# Substitutions in an antibody against a head-tail adaptor protein

The target is a head-tail adaptor protein from Xanthomonadales: MLDPAFTDMDDSLFEVFGVDGTVQRGLDVAVPVRLIIDEGVARLGDHGQKIGQVTVASFKVPQWRPKVGDLVTIDGVARKVDDVDSDDGYVARVVLLG

The starting antibody Fv, with each chain numbered sequentially: VH: QVQLQQSGAELVRPGTSVKISCKASGYPFTQILIGWVKQRPGHGLEWIGDILAAQGLANYNEKFKGKATLTADTSSSTAYMQLSSLTSEDSAVYFCATQYKVHLYWGQGTTLTVSS VL: DIQMTQSSSSFSVSLGDRTTITCKASEDIENYVAWFQQKPGNAPRLLISGASTLRTGVPSRFSGSGSGKDYTLSITSLQTEDVATYYCQQYYTTEYTFGGGTKLEIK

This is the structural model for those sequences.
Amino acid sequence: MLDPAFTDMDDSLFEVFGVDGTVQRGLDVAVPVRLIIDEGVARLGDHGQKIGQVTVASFKVPQWRPKVGDLVTIDGVARKVDDVDSDDGYVARVVLLG
Amino acid sequence: QVQLQQSGAELVRPGTSVKISCKASGYPFTQILIGWVKQRPGHGLEWIGDILAAQGLANYNEKFKGKATLTADTSSSTAYMQLSSLTSEDSAVYFCATQYKVHLYWGQGTTLTVSS
Amino acid sequence: DIQMTQSSSSFSVSLGDRTTITCKASEDIENYVAWFQQKPGNAPRLLISGASTLRTGVPSRFSGSGSGKDYTLSITSLQTEDVATYYCQQYYTTEYTFGGGTKLEIK
Repeated sequence: MLDPAFTDMDDSLFEVFGVDGTVQRGLDVAVPVRLIIDEGVARLGDHGQKIGQVTVASFKVPQWRPKVGDLVTIDGVARKVDDVDSDDGYVARVVLLG
Repeated sequence: QVQLQQSGAELVRPGTSVKISCKASGYPFTQILIGWVKQRPGHGLEWIGDILAAQGLANYNEKFKGKATLTADTSSSTAYMQLSSLTSEDSAVYFCATQYKVHLYWGQGTTLTVSS
Repeated sequence: DIQMTQSSSSFSVSLGDRTTITCKASEDIENYVAWFQQKPGNAPRLLISGASTLRTGVPSRFSGSGSGKDYTLSITSLQTEDVATYYCQQYYTTEYTFGGGTKLEIK
């Protein structure tokens, strides 16, 4: 069972910083989600050098636990989940392709 | 109304390549994941891969890596599948498909015949 | 990859009968299963997703069930327009796979 103090805090952060979109897994009908989007997150190589930038999306795990291949649409632009960076049971962070 | 219109039937020789098109209309092409399915008589359906049209990013069934190349052209709202090094095993009907809202839409199919 | 097995390739049933088509996955696919109907000369038609969710516009005589590795498509009161080949498909992984198909014939 999740601690309400942490889920209440997450809800507040997502309300302030989040954007509304949809997520779809395979042939399932898409569902609404509220996500925090971080653009331009640096991707570092083995020697600490910047090798690129990625978009990271944060999910409230109780709302939706993301999986590689999920299709996320925000403002009419669809992106696929490429990798799940972290998932602590409260918030999951993923890399979006594109 | 969403519509996927595929290019016409092809009769080609072994060892050549072919490019099949799937033109989308009636919905925003930038939101679309276009899937491709192969059907040979007696062999059922095989998923080839899909492409996220706006980003040009493709995902492939391992069996079709090196055989199929998926691309998209947003200016013409058209997805493409190129099949290379053709053999008789590539003779099939090929479908494109996309899910939009609550419906799955299909192209009409493109028949490919590889014959010496 | 995940193998989807439809043990019957074809069979004949009488109009009005109830029939079932089965599909077995090589591993637990957590109900990420779709069922398609295909008639000769046509593209496939999505009937069921999520193992049991009837898609919009599909007659209520179709239903889906199952869990884990074992899934079933049921057709009650079979009608002439139900003559077709039926495929299951898993979408648990991003490398989707289909069953081999089951052809229904009447008579």

All structures and binding outcomes here are computed predictions, not measurements.

## Heavy D to I at position 50; light R to S at 55 and Y to T at 92

Problem: Would this mutant bind more weakly or more strongly than its parent, the starting design?

Solution: Far more weakly, the prediction says. In the parent, heavy D50 forms a salt bridge with target K80, light R55 hydrogen-bonds to target L27's backbone, and light Y92's backbone bonds to target K67. The mutant cannot be placed reliably, so blame is hard to assign.

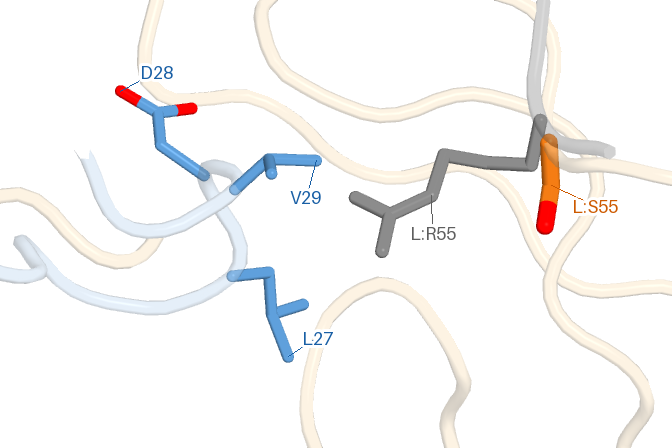
Light R to S at position 55, overlaid on the parent's pose, with the old side chain gray, the new orange, and target L27, D28 and V29 blue. In every panel, a dashed line is a polar contact in that particular model; the text counts only contacts that most of the models share.

## Heavy L to I at position 33 and Q to L at 99

Problem: Do these substitutions reduce affinity?

Solution: No, predicted affinity rises, and this mutant becomes the parent. Heavy I33 rests against target L71 and K80, which leucine only grazed. Heavy L99 gives up a hydrogen bond to target D28's backbone but keeps L27 and adds Q24. Closer packing at either position may explain the gain.

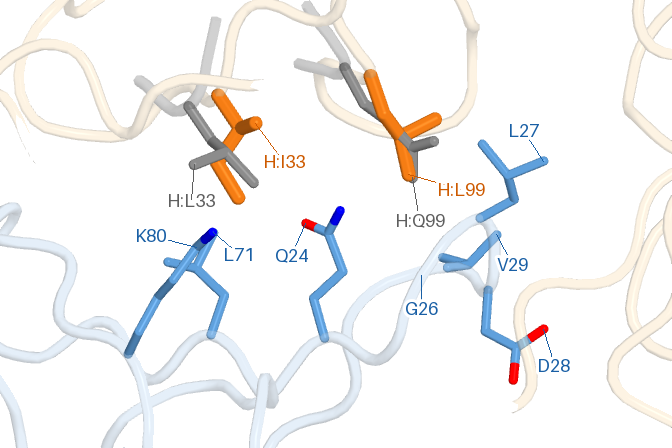
Heavy Q to L at position 99 and L to I at 33, with target Q24, L27, L71 and K80.

## Light T to Q at position 94 and Y to R at 96

Problem: Is binding up, down or flat?

Solution: Down, as modelled. Light Q94 settles against target G69, and light R96 reaches target L27, where tyrosine only brushed G26. A positive charge beside that hydrophobic leucine may be costly.

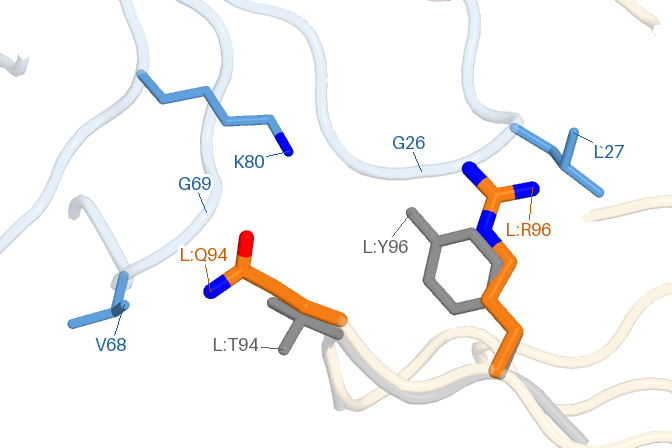
Light T to Q at position 94 and Y to R at 96, with target G26, L27 and G69.

## Heavy I to H at position 32 and L to V at 57; light T to Q at 94

Problem: Would this mutant bind more weakly or more strongly?

Solution: More strongly, by prediction, so all three substitutions carry forward. Light Q94 lies against target V68 and G69, which the shorter threonine hardly reached. Heavy position 32 makes no lasting contact either way, and heavy V57 mostly withdraws from target L97. Glutamine is a plausible contributor, though it is not tested alone.

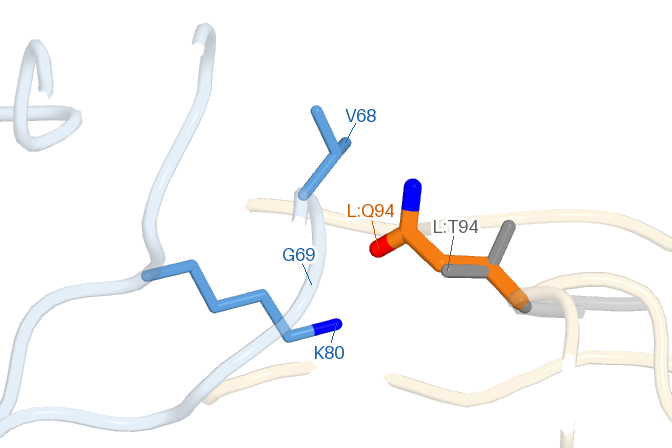
Light T to Q at position 94, with target V68, G69 and K80.

## Light V to L at position 33 and T to N at 53

Problem: Does this pair lower affinity?

Solution: No, computed affinity seems steady, and the parent stays. Neither position consistently touches the target, before or after.

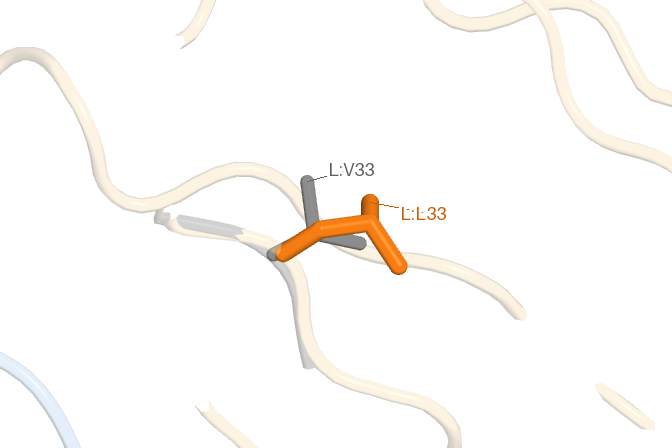
Light V to L at position 33, with no target residue near enough to draw.

## Heavy P to T at position 28 and L to Q at 104

Problem: Up, down or flat: where does binding go?

Solution: Down, in the prediction. Heavy Q104 replaces leucine's packing against target L27 with a hydrogen bond to its backbone, while heavy position 28 stays off the interface. Elsewhere, heavy Q31 loses its bond to target G76, and light Q94 slips from target G69.

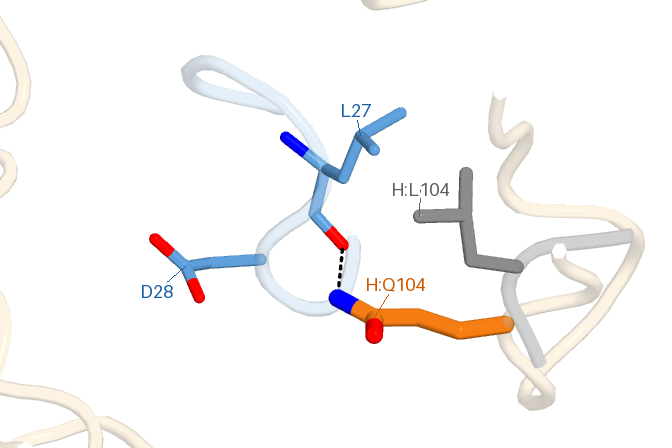
Heavy L to Q at position 104, with target L27 and D28.

## Heavy V to G at position 102; light Y to R at 96

Problem: Would binding be weaker or stronger than the parent's?

Solution: Weaker is the prediction. Lacking a side chain, heavy G102 loses valine's contact with target V29, and light R96 again brings charge against target L27. Either could hurt.

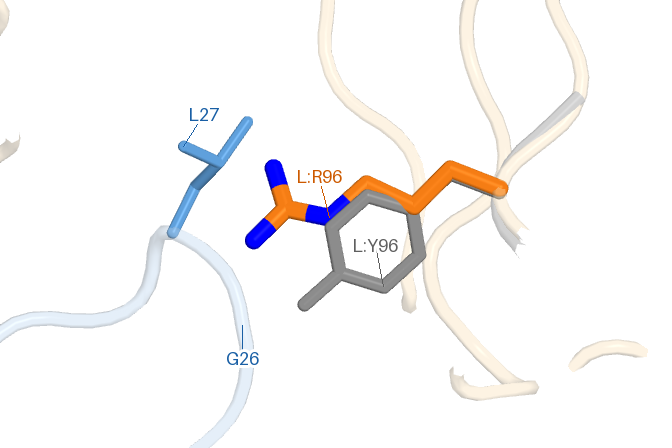
Light Y to R at position 96, with target G26 and L27.

## Heavy I to L at position 34 and L to Q at 104

Problem: Does this mutant lose affinity?

Solution: No, predicted affinity is about level, and the parent is kept. Heavy position 34 remains out of contact. This time heavy Q104 both bonds to target L27's backbone and preserves the packing, which may be why it fares better than before.

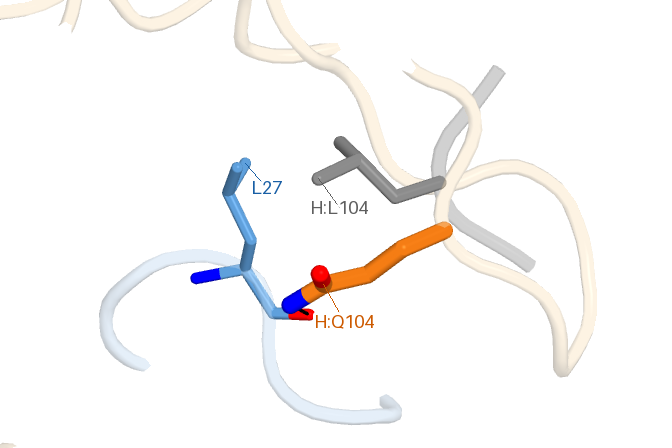
Heavy L to Q at position 104, with target L27.

## Heavy Q to S at position 55 and L to I at 99; light Q to R at 94

Problem: Does binding go up, go down or stay flat?

Solution: Modelled binding goes down, and the pose shifts. Heavy I99 adds target D28 and V29, but heavy S55 loses glutamine's faint contacts and light R94 only skims target V68. Heavy V102 also leaves target V29, and light Y32 loses its bond to target R25. These losses may outweigh the gains.

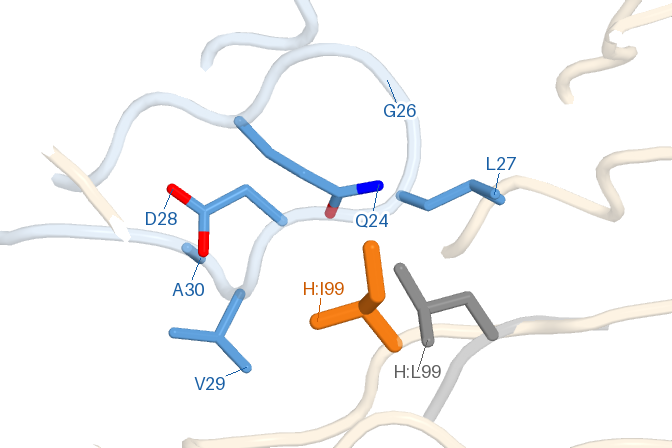
Heavy L to I at position 99, with target Q24, L27, D28 and V29.

## Heavy L to I at position 52; light Y to R at 96

Problem: Would this pair weaken or strengthen binding?

Solution: It is expected to weaken it. Heavy L52 fits against target L71, A78 and R79, whereas isoleucine, branching nearer the backbone, makes only glancing contacts. Light R96 meets target L27 again, so it may share the blame.

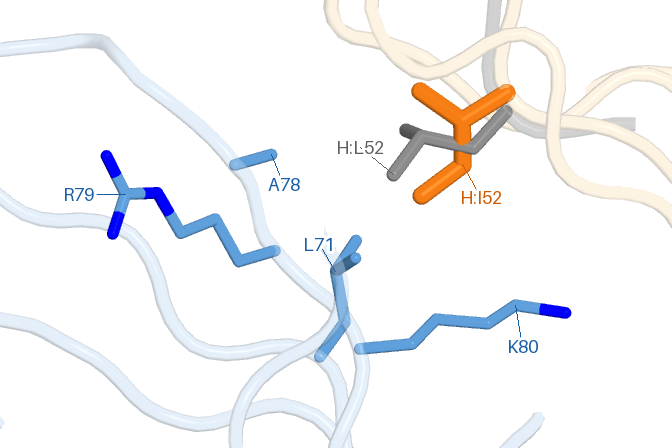
Heavy L to I at position 52, with target L71, A78, R79 and K80.

## Heavy V to F at position 102; light Y to D at 32 and Q to L at 94

Problem: Do these substitutions cost affinity?

Solution: Yes, predicted affinity falls. Light D32 loses tyrosine's hydrogen bond and packing with target R25, and sits near target D28, which probably repels it. Light L94 loosens from target V68 and G69, while heavy F102 retains target V29.

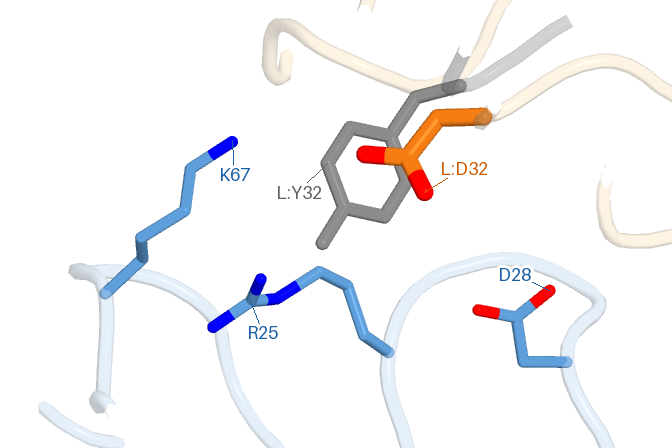
Light Y to D at position 32, with target R25, D28 and K67.

## Heavy L to Q at position 99 and K to W at 101

Problem: Is this mutant's binding up, down or flat?

Solution: Down, as computed. Heavy Q99 gains hydrogen bonds to the backbone of target L27 and D28 but loses Q24. Heavy W101 drops lysine's slight touch on target V29. This fits a preference for leucine at heavy 99 without isolating it.

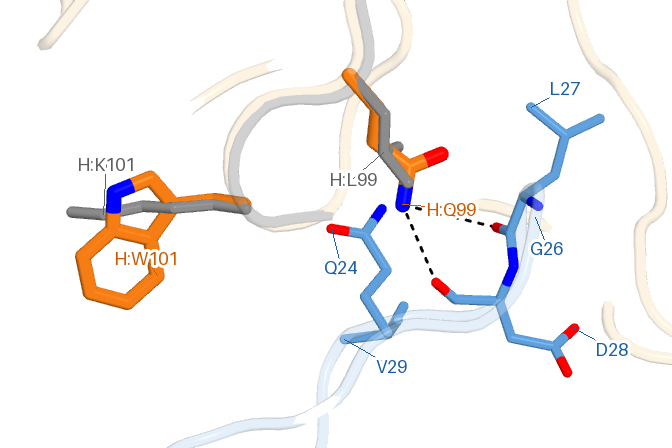
Heavy L to Q at position 99 and K to W at 101, with target Q24, L27, D28 and V29.

## Light G to D at position 50 and Y to N at 91

Problem: Would this mutant hold the target more weakly or more strongly?

Solution: More weakly, the model suggests. Light D50 puts a negative charge near the equally negative target D28. Light N91 still hydrogen-bonds to D28 and now touches target R25, but loses the ring's broad contact across G26, L27 and D28.

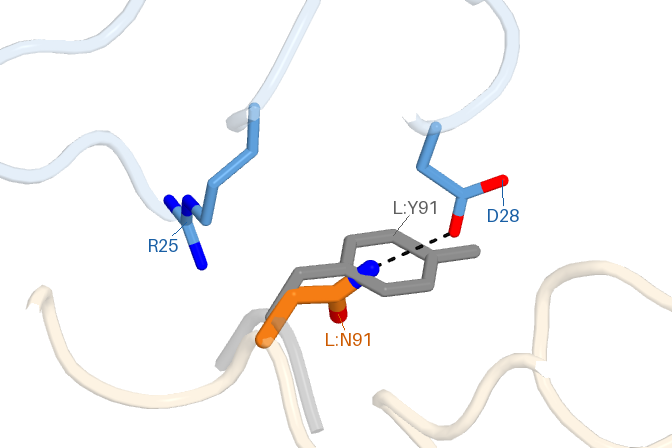
Light Y to N at position 91, with the parent overlaid on the mutant's pose beside target R25 and D28.

## Heavy Q to S at position 55; light Q to E at 94

Problem: Does this pair reduce affinity?

Solution: No, modelled affinity is roughly unchanged, so the parent remains. Heavy S55 only brushes target G98. Light E94 keeps target V68 and G69 and adds a salt bridge to K80, perhaps offset by the cost of pulling a charge out of water.

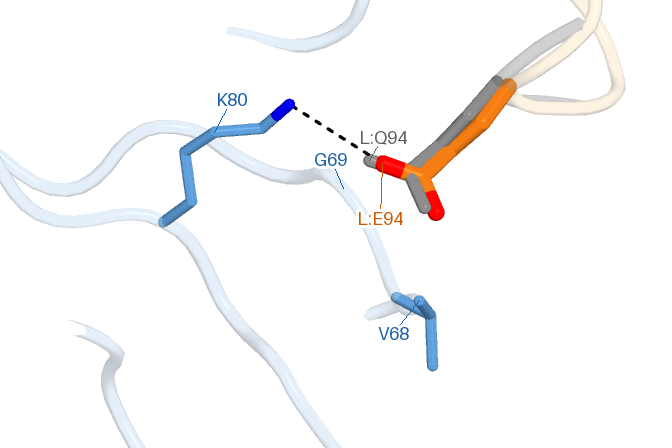
Light Q to E at position 94, with target V68, G69 and K80.

## Heavy L to I at position 99; light Y to D at 92

Problem: Up, down or flat: how does binding respond?

Solution: Down, by prediction. Light D92 keeps its backbone bond to target K67 and adds a salt bridge. However, heavy I99 loses target Q24 and heavy L104 parts from target L27, and that packing may matter more.

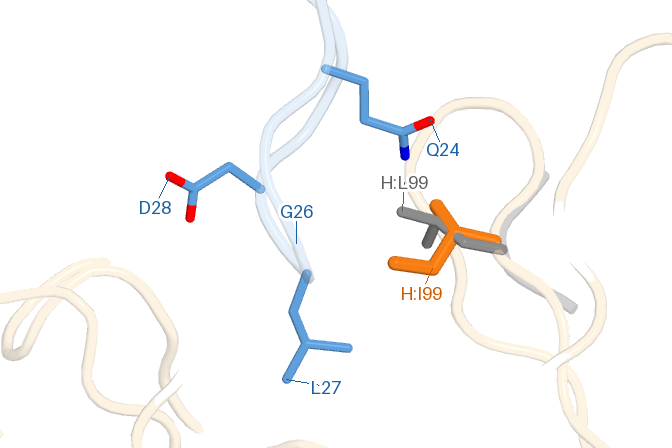
Heavy L to I at position 99, with target Q24, G26, L27 and D28.

## The resulting design

The best predicted binder is the fourth mutant, which differs from the start at heavy H32, I33, V57 and L99 and light Q94: VH: QVQLQQSGAELVRPGTSVKISCKASGYPFTQHIIGWVKQRPGHGLEWIGDILAAQGVANYNEKFKGKATLTADTSSSTAYMQLSSLTSEDSAVYFCATLYKVHLYWGQGTTLTVSS VL: DIQMTQSSSSFSVSLGDRTTITCKASEDIENYVAWFQQKPGNAPRLLISGASTLRTGVPSRFSGSGSGKDYTLSITSLQTEDVATYYCQQYYTQEYTFGGGTKLEIK

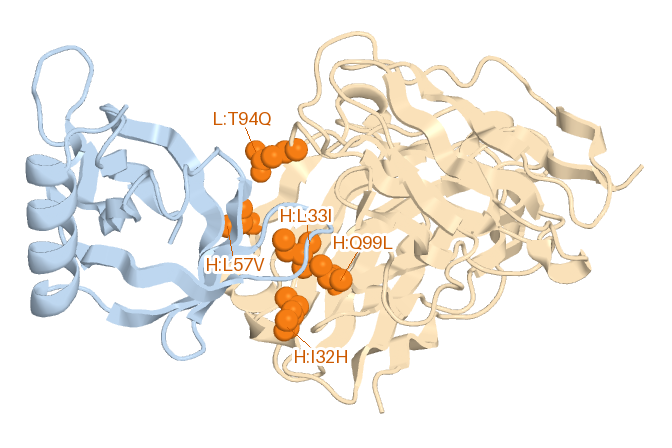
The final complex, with the target pale blue, the binder pale orange and the substituted side chains as orange spheres.

## What this target wants

The predictions favor hydrophobic packing around target L27, supplied by heavy L99 and L104 and light F36 and Y91, with heavy V102 on neighboring V29. Light Y32, R55 and Y91 add hydrogen bonds to the same loop. On the target's strands, the favored arrangement has heavy I33 and L52 against L71, and acidic heavy D50 paired with K80. Glutamine or glutamate at light 94 appears to suit target V68 and G69.

Because substitutions come in groups, individual effects are inferences. Still, the predictions favor avoiding acids at light 32 and 50 near target D28, arginine at light 96, and isoleucine at heavy 52 or 99. They also favor keeping existing packing over trading it for a new hydrogen bond or salt bridge.